# Substitutions in a nanobody against a putative cyanobacterial transcriptional regulator

The nanobody covers a largely helical surface of a putative transcriptional regulator from Cyanophyceae. This surface combines a hydrophobic patch of alanine, valine and phenylalanine with a proline-bearing loop, a polar region rich in arginine and amide side chains, and a tyrosine and an arginine on strands.

Target sequence: MKKMYCRLAVLMAEKDPQLSQRQLAEDTKLGVTTINRLFRNDFSRVDTHTIETLCLYFRCEIGDLFVLRKVE

Starting nanobody: QVQLVESGGGLVQPGGSLRLSCAASGFTLDNYFVNWYRQVPGQGLEWVTSINSGGDTFYADSVKGRFTVSRDNPKSTVSLQMNSLKPEDTGVYYCMAVNEYDDDDRHWGQGTQVTVSS

This is the structural model for those sequences.
């Protein structure tokens, strides 16, 4: 069975080793709690605005941000 | 007193292997997202690999299939097995750990030198 996995933590690490969740929240005007939940993959819903904003920020496609992973 | 320390670097011939270790002291890695970066002289830091608190691993394209990152939470360590090493892998390797719940809780190691040369 596959579950959705958010690659936000990897995209942050790859883009800038100094980029914090707080700075990302400031840069994107997204809530810090929203970013933390995506970072930890502790979410069940994601607004389209959040998806679009993050993809534009990292200059990536939706499939670079969210993937399906096999769950054991 | 709280620190992250890399070890295992050295000189190796092309095609050889090295195993790096990143050990936490004064804290545990249980909730940490751990990253390896490398720096070639005269260039910035390059992301190499990451491992999240749940053990999911991620690799830069340049190292996929050759490098393996793993964690041992009881020992508060992360290891980087580097196989089929190339001269282009030469650099100072740094580990960085960031608490997944508290992004202000992050630690950098001081680095360990890896040299791949004939």
């Amino acid at each position: 069975m596959k579950k959705m996995y958010c690659r936000l933590a990897v995209l942050m690490a790859e883009k800038d080793p100094q980029l914090s969740q707080r700075q990302l929240a400031e840069d994107t005007k997204l809530g810090v709690t929203t970013i933390n939940r995506l970072f930890r993959n502790d979410f069940s819903r994601v607004d389209t605005h959040t998806i679009e904003t993050l993809c534009l920020y990292f200059r990536c496609e939706i499939g670079d941000l969210f993937v399906l992973r096999k769950v054991e | 007193q709280v620190q992250l320390v890399e070890s295992g670097g050295g000189l190796v011939q092309p095609g050889g292997s090295l195993r790096l270790s990143c050990a936490a002291s004064g804290f545990t890695l249980d909730n940490y997202f751990v990253n390896w970066y490398r720096q070639v002289p005269g260039q910035g830091l390059e992301w190499v690999t990451s491992i999240n608190s749940g053990g999911d691993t991620f690799y830069a394209d340049s190292v996929k299939g050759r490098f393996t990152v793993s964690r041992d939470n009881p020992k508060s360590t992360v290891s980087l097995q580097m196989n089929s090493l190339k001269p282009e892998d030469t650099g100072v390797y740094y580990c960085m750990a960031v608490n997944e719940y508290d992004d202000d809780d992050r630690h950098w190691g001081q680095g360990t030198q890896v040299t791949v040369s004939s």

All structures and binding changes described here are computed predictions, not laboratory measurements. Numbering is sequential along each chain rather than by an antibody scheme, and residues belong to the binder unless marked as the target's. Each round modifies the working design, the best one so far.

## Round 1: Leu33 and Ser101

This round puts leucine in place of Phe33 in CDR1 and serine in place of Tyr101 in CDR3. Phe33 covers target Ala9, Val10 and Phe39, while Tyr101 lies against target Arg40. Our model suggests that the pair severely hinders recognition, and the starting design stays.

Leu33 reaches only target Ala9, and Ser101 merely grazes target Asn36 and Arg40. Lost aromatic packing is the likely cause, although the two effects cannot be separated.

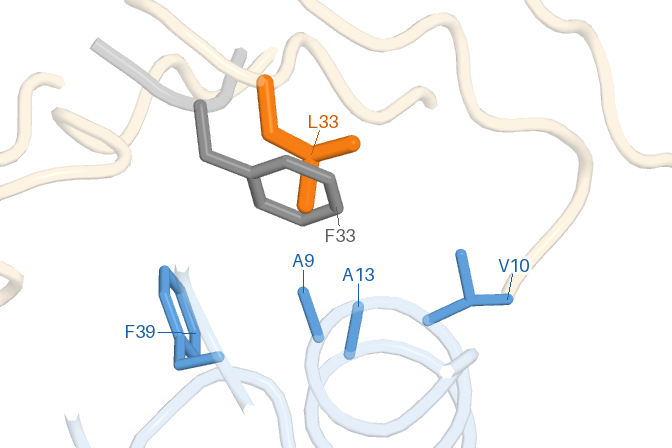
Leucine (orange) in place of Phe33 (gray), with target Ala9, Val10, Ala13 and Phe39 (blue). Dashes in these pictures mark polar contacts in a single prediction; only those that persist from model to model count as bonds in the text.

## Round 2: Asp52 and His56

CDR2 takes aspartate in place of Asn52, which hydrogen-bonds to target Tyr5, and histidine in place of Asp56, which only brushes target Tyr5 and Arg69. The variant is predicted to bind more tightly and becomes the working design.

Asp52 keeps the hydrogen bond, and His56 rests against both target residues. The ring's broader surface may explain the gain, but the new charge at position 52 could also contribute.

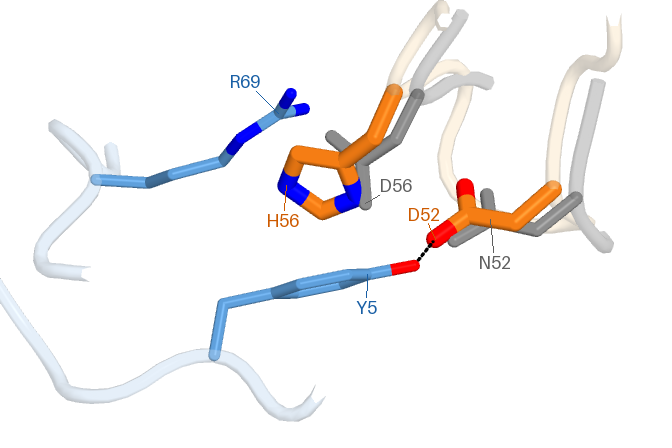
Aspartate in place of Asn52 and histidine in place of Asp56, with target Tyr5 and Arg69.

## Round 3: Phe52

The substitution is phenylalanine in place of Asp52, the hydrogen-bond partner of target Tyr5. Predicted binding persists essentially unchanged, and Asp52 stays.

Phe52 contacts target Tyr5, Ala9 and Val10. Phe58 gains target Arg7 and Val67, while His56 loses target Arg69. The added packing may roughly offset the lost interactions.

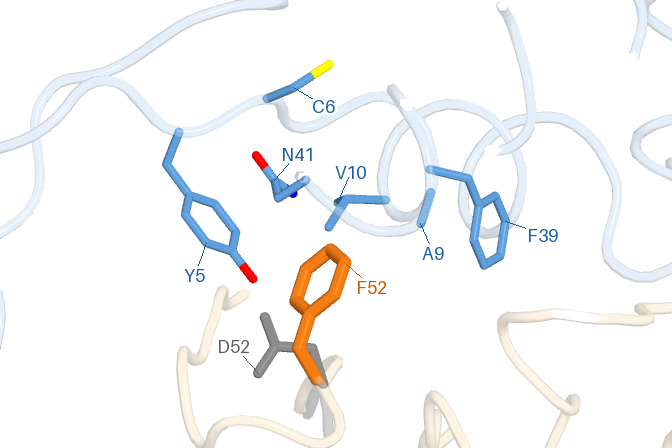
Phenylalanine in place of Asp52, with target residues including Tyr5, Ala9 and Val10.

## Round 4: Tyr58 and Ile106

The variant has tyrosine in place of Phe58 in CDR2 and isoleucine in place of Arg106 in CDR3. Phe58 sits against target Tyr5, Val10 and Arg69, and Arg106 hydrogen-bonds to the backbone of target Pro17. The change hurts modelled binding and is dropped.

Tyr58 forms hydrogen bonds to target Tyr5 and Arg69, but Ile106 makes no lasting contact. Isoleucine's side chain cannot donate a hydrogen bond, a loss that may outweigh anything tyrosine adds.

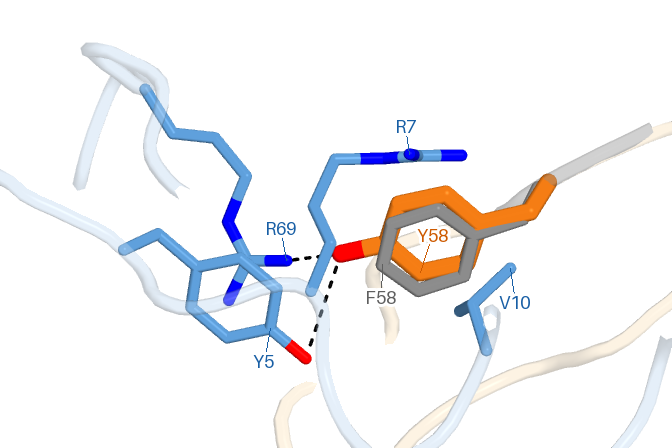
Tyrosine in place of Phe58, with target Tyr5, Arg7, Val10 and Arg69.

## Round 5: Gln58 and Gly106

Glutamine in place of Phe58 and glycine in place of Arg106 alter the same contacts, around target Tyr5 and Pro17 respectively. The computed result is a loss in affinity, and neither is kept.

Gln58 touches target Val10 and hydrogen-bonds to target Arg7, but leaves target Tyr5 and Arg69. Gly106 has no stable contact. Losing either the ring or the backbone bond could be responsible.

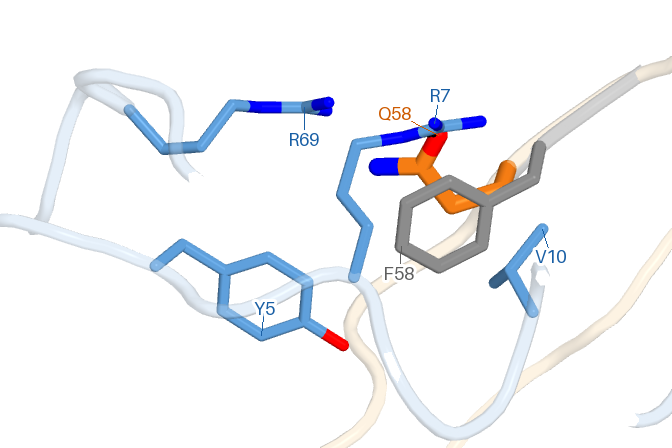
Glutamine in place of Phe58, with target Tyr5, Arg7, Val10 and Arg69.

## Round 6: Ile33 and Leu101

This round puts isoleucine in place of Phe33, on the target's hydrophobic patch, and leucine in place of Tyr101, against target Arg40. In predicted binding, the variant underperforms the working design and is set aside.

Ile33 only skims target Ala9. Leu101 still meets target Arg40, though Glu100 no longer does. As in round 1, an aliphatic side chain seems unable to span the patch.

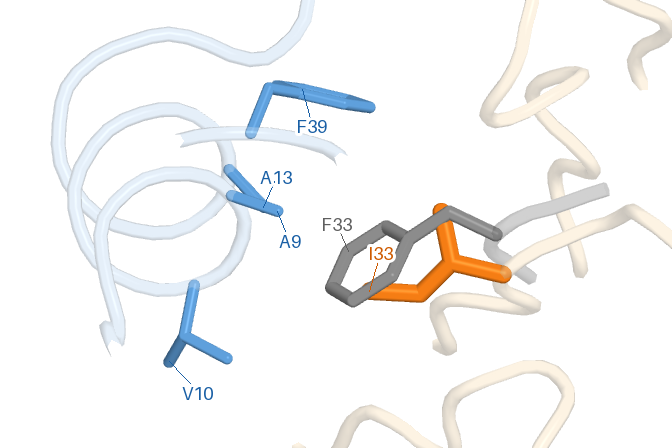
Isoleucine in place of Phe33, with target Ala9, Val10, Ala13 and Phe39.

## Round 7: Asn100 and Trp101

CDR3 takes asparagine in place of Glu100 and tryptophan in place of Tyr101. Both old residues contact target Arg40; Glu100 also touches target Phe39 and hydrogen-bonds through its backbone to target Asn36. Our model suggests little effect on recognition, so the working design stands.

These contacts all survive, and the Asn100 backbone also bonds to target Gln21. Position 100 apparently needs no negative charge, perhaps because its hydrogen bonding uses the main chain.

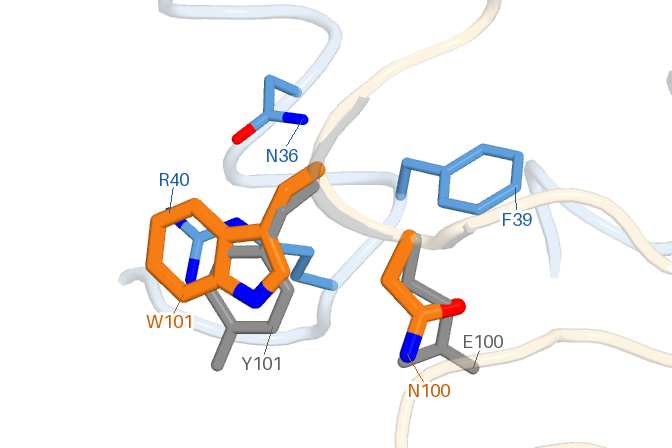
Asparagine in place of Glu100 and tryptophan in place of Tyr101, with target Asn36, Phe39 and Arg40.

## Round 8: Lys105

The substitution is lysine in place of Asp105, a CDR3 residue with no persistent target contact. The variant is predicted to bind more tightly than the working design and replaces it.

Lys105 makes no persistent contact either, although Met96 now meets target Pro17. Direct contacts do not explain the gain. Reversing a charge in this very acidic loop might ease repulsion within it.

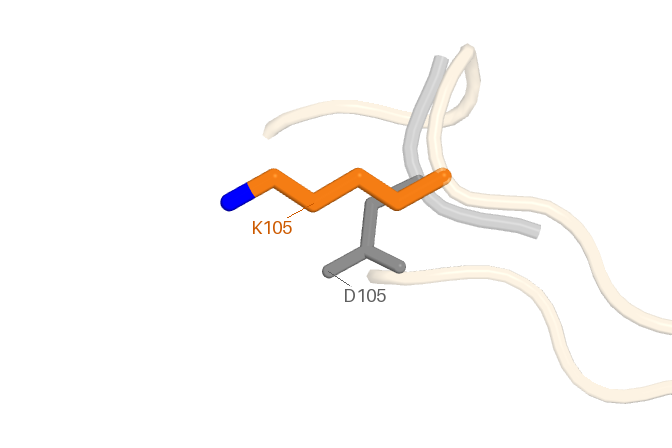
Lysine in place of Asp105, with no target residue near enough to show.

## Round 9: Pro103 and Glu104

CDR3 receives proline in place of Asp103 and glutamate in place of Asp104. Asp103 lies against target Ser20 and Gln21, bonding to the latter's backbone, and Asp104 forms a salt bridge with target Arg22. Binding is expected to remain about the same, and neither is adopted.

Pro103 contacts target Gln21 and Val32, with main-chain hydrogen bonds to target Gln21 and Arg22. Glu104 preserves the salt bridge, suggesting that either acid can serve.

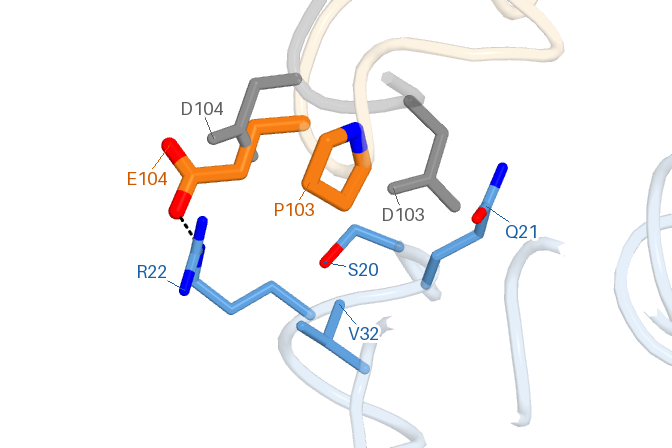
Proline in place of Asp103 and glutamate in place of Asp104, with target Ser20, Gln21, Arg22 and Val32 and the old binder overlaid on the new pose.

## Round 10: Gln103 and Leu106

The variant has glutamine in place of Asp103, beside target Ser20 and Gln21, and leucine in place of Arg106, which now bonds to the backbone of target Pro17 and Leu19. The change hurts predicted binding and is discarded.

Gln103 packs and hydrogen-bonds with target Gln21 and Arg22, whereas Leu106 disengages and Met96 leaves target Pro17. Losing arginine's backbone bonds is again a plausible cause, though it is not isolated.

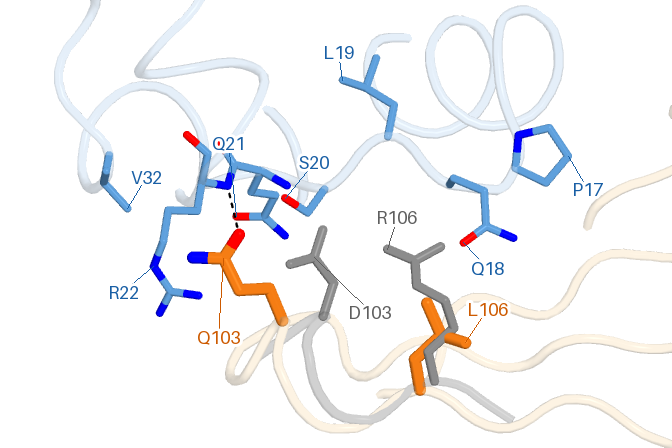
Glutamine in place of Asp103 and leucine in place of Arg106, with target Pro17 through Arg22 and Val32.

## Round 11: Trp58 and Arg101

This round puts tryptophan in place of Phe58, against target Tyr5, Val10 and Arg69, and arginine in place of Tyr101, which here hydrogen-bonds to target Arg40 and, through its backbone, target Asn36. The calculation gives a loss in affinity, and the working design stays.

Trp58 trades target Arg69 for target Arg7. Arg101 brings a positive charge close to target Arg40, and Asp104 loses its salt bridge. Repulsion probably contributes, though the bulkier ring may too.

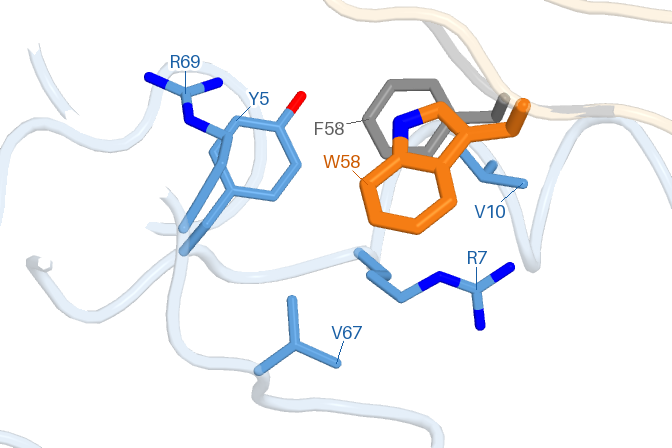
Tryptophan in place of Phe58, with target Tyr5, Arg7, Val10, Val67 and Arg69.

## Round 12: Val50 and Asn57

CDR2 takes valine in place of Ser50, which grazes target Ala13, and asparagine in place of Thr57, whose backbone bonds to target Arg69. Modelled binding parallels that of the working design, which is retained.

Val50 only brushes target Val10, and Asn57 keeps the backbone bond. Neither side chain appears to carry much of the interface, and contact gains and losses elsewhere may cancel.

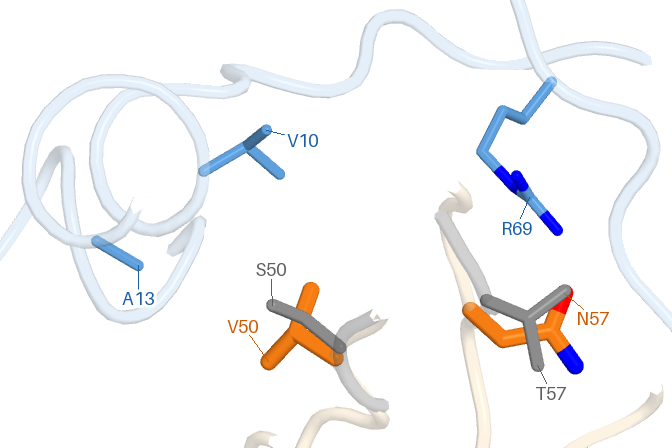
Valine in place of Ser50 and asparagine in place of Thr57, with target Val10, Ala13 and Arg69.

## Round 13: Ile56 and Val103

The variant has isoleucine in place of His56, now resting only on target Tyr5, and valine in place of Asp103, against target Ser20 and Gln21. Our model suggests that the pair enhances recognition, and both are carried forward.

Ile56 contacts target Tyr5 and Arg69. Val103 gives up a hydrogen bond but nestles among target Gln21, Arg22, Val32 and Asn36. Leu45 also gains target Pro17, and Val98 gains target Phe39. Even polar side chains offer carbon surface, so better nonpolar packing at either site could explain the gain.

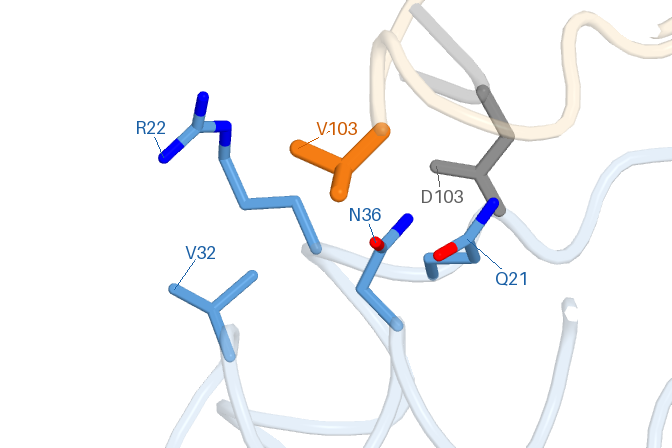
Valine in place of Asp103, with target Gln21, Arg22, Val32 and Asn36 and the old binder overlaid on the new pose.

## Round 14: Met33 and Asp50

This round puts methionine in place of Phe33, on the target's hydrophobic patch, and aspartate in place of Ser50, which lightly touches target Val10 and Ala13. The variant is predicted to bind far more weakly and is rejected.

No reliable binding arrangement emerges, so contacts cannot explain the result. Removing the ring while adding a charge beside nonpolar surface may destabilize the interface.

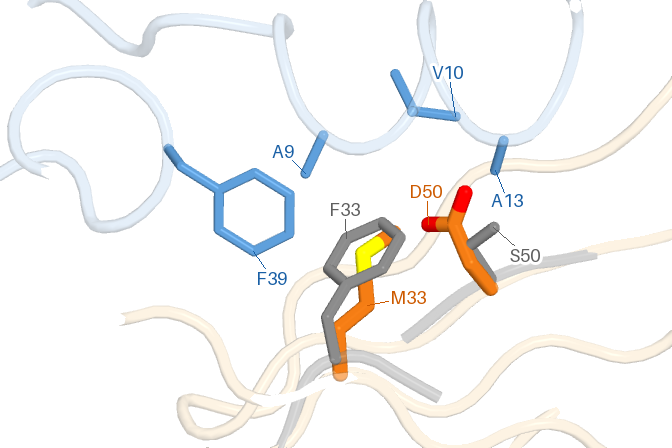
Methionine in place of Phe33 and aspartate in place of Ser50, overlaid on the earlier design's pose with target Ala9, Val10, Ala13 and Phe39.

## Round 15: Tyr33 and Gln106

The variant has tyrosine in place of Phe33, on the same patch, and glutamine in place of Arg106, which engages target Pro17, Gln18 and Leu19. Predicted binding deteriorates, and neither is kept.

Tyr33 retains target Ala9 and Phe39 but exchanges packing against target Val10 for a bond to its backbone. Gln106 holds target Pro17 and Gln18 but loses target Leu19, and Tyr101 loses its backbone bond to target Asn36. The added hydroxyl or glutamine's shorter reach could be at fault.

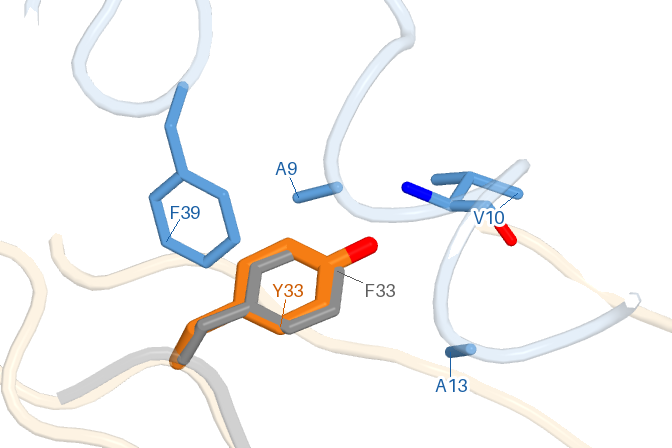
Tyrosine in place of Phe33, with target Ala9, Val10, Ala13 and Phe39.

## Round 16: Asn52 and Asp103

Two starting residues return: asparagine in place of Asp52, which bonds to target Tyr5, and aspartate in place of Val103, which contacts target Gln21, Arg22, Val32 and Asn36. The change hurts computed binding and is dropped.

Asn52 keeps its hydrogen bond, but Asp103 retreats to target Ser20 and Gln21. Leu45, Ile56 and Val98 lose the contacts gained in round 13. This points toward a role for Val103, without excluding the charge at position 52.

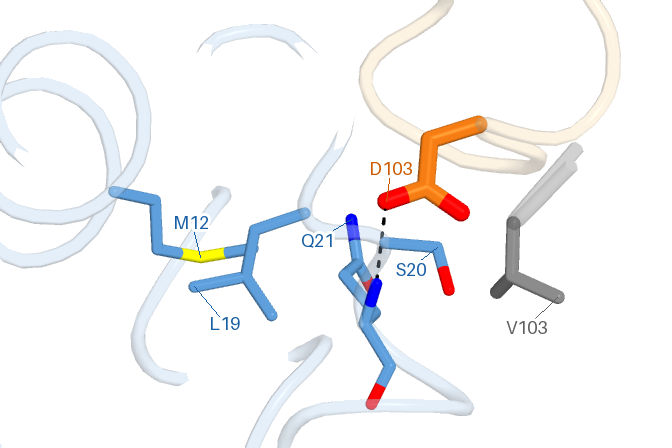
Aspartate in place of Val103, with target Met12, Leu19, Ser20 and Gln21 and the old binder overlaid on the new pose.

## The resulting design and the target's preferences

The best design comes from round 13 and differs from the start by Asp52, Ile56, Val103 and Lys105. It is predicted to bind far better than the starting nanobody, with a confidently modelled interface.

Final sequence: QVQLVESGGGLVQPGGSLRLSCAASGFTLDNYFVNWYRQVPGQGLEWVTSIDSGGITFYADSVKGRFTVSRDNPKSTVSLQMNSLKPEDTGVYYCMAVNEYDVDKRHWGQGTQVTVSS

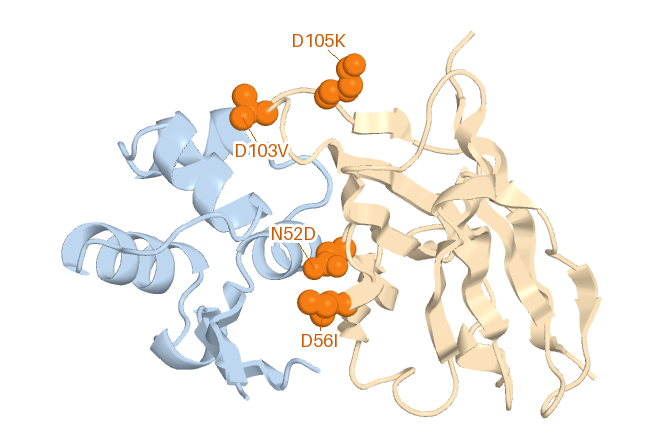
The final complex, with the target pale blue, the binder pale orange and the substituted side chains as orange spheres.

The predictions favor phenylalanine at position 33, over the target's hydrophobic patch, and at 58, against target Tyr5 and Val10, with arginine at 106 bonding to the target's loop backbone. Every variant replacing one of these fares worse, although each also carries another substitution. Framework Tyr37, Leu45, Trp47 and Trp108 contact the surface from target Val10 to Pro17 but remain untested.

Predicted gains accompany compact hydrophobic side chains at 56 and 103 and lysine at 105. Position 52 accepts aspartate or phenylalanine, 100 tolerates a neutral amide, 101 suits a large aromatic against target Arg40, and 104 accepts either acid opposite target Arg22. The predictions argue against aliphatic replacements for Phe33, loss of the hydrogen bonds from Arg106 and, more tentatively, a positive charge at 101 or a negative charge at 50.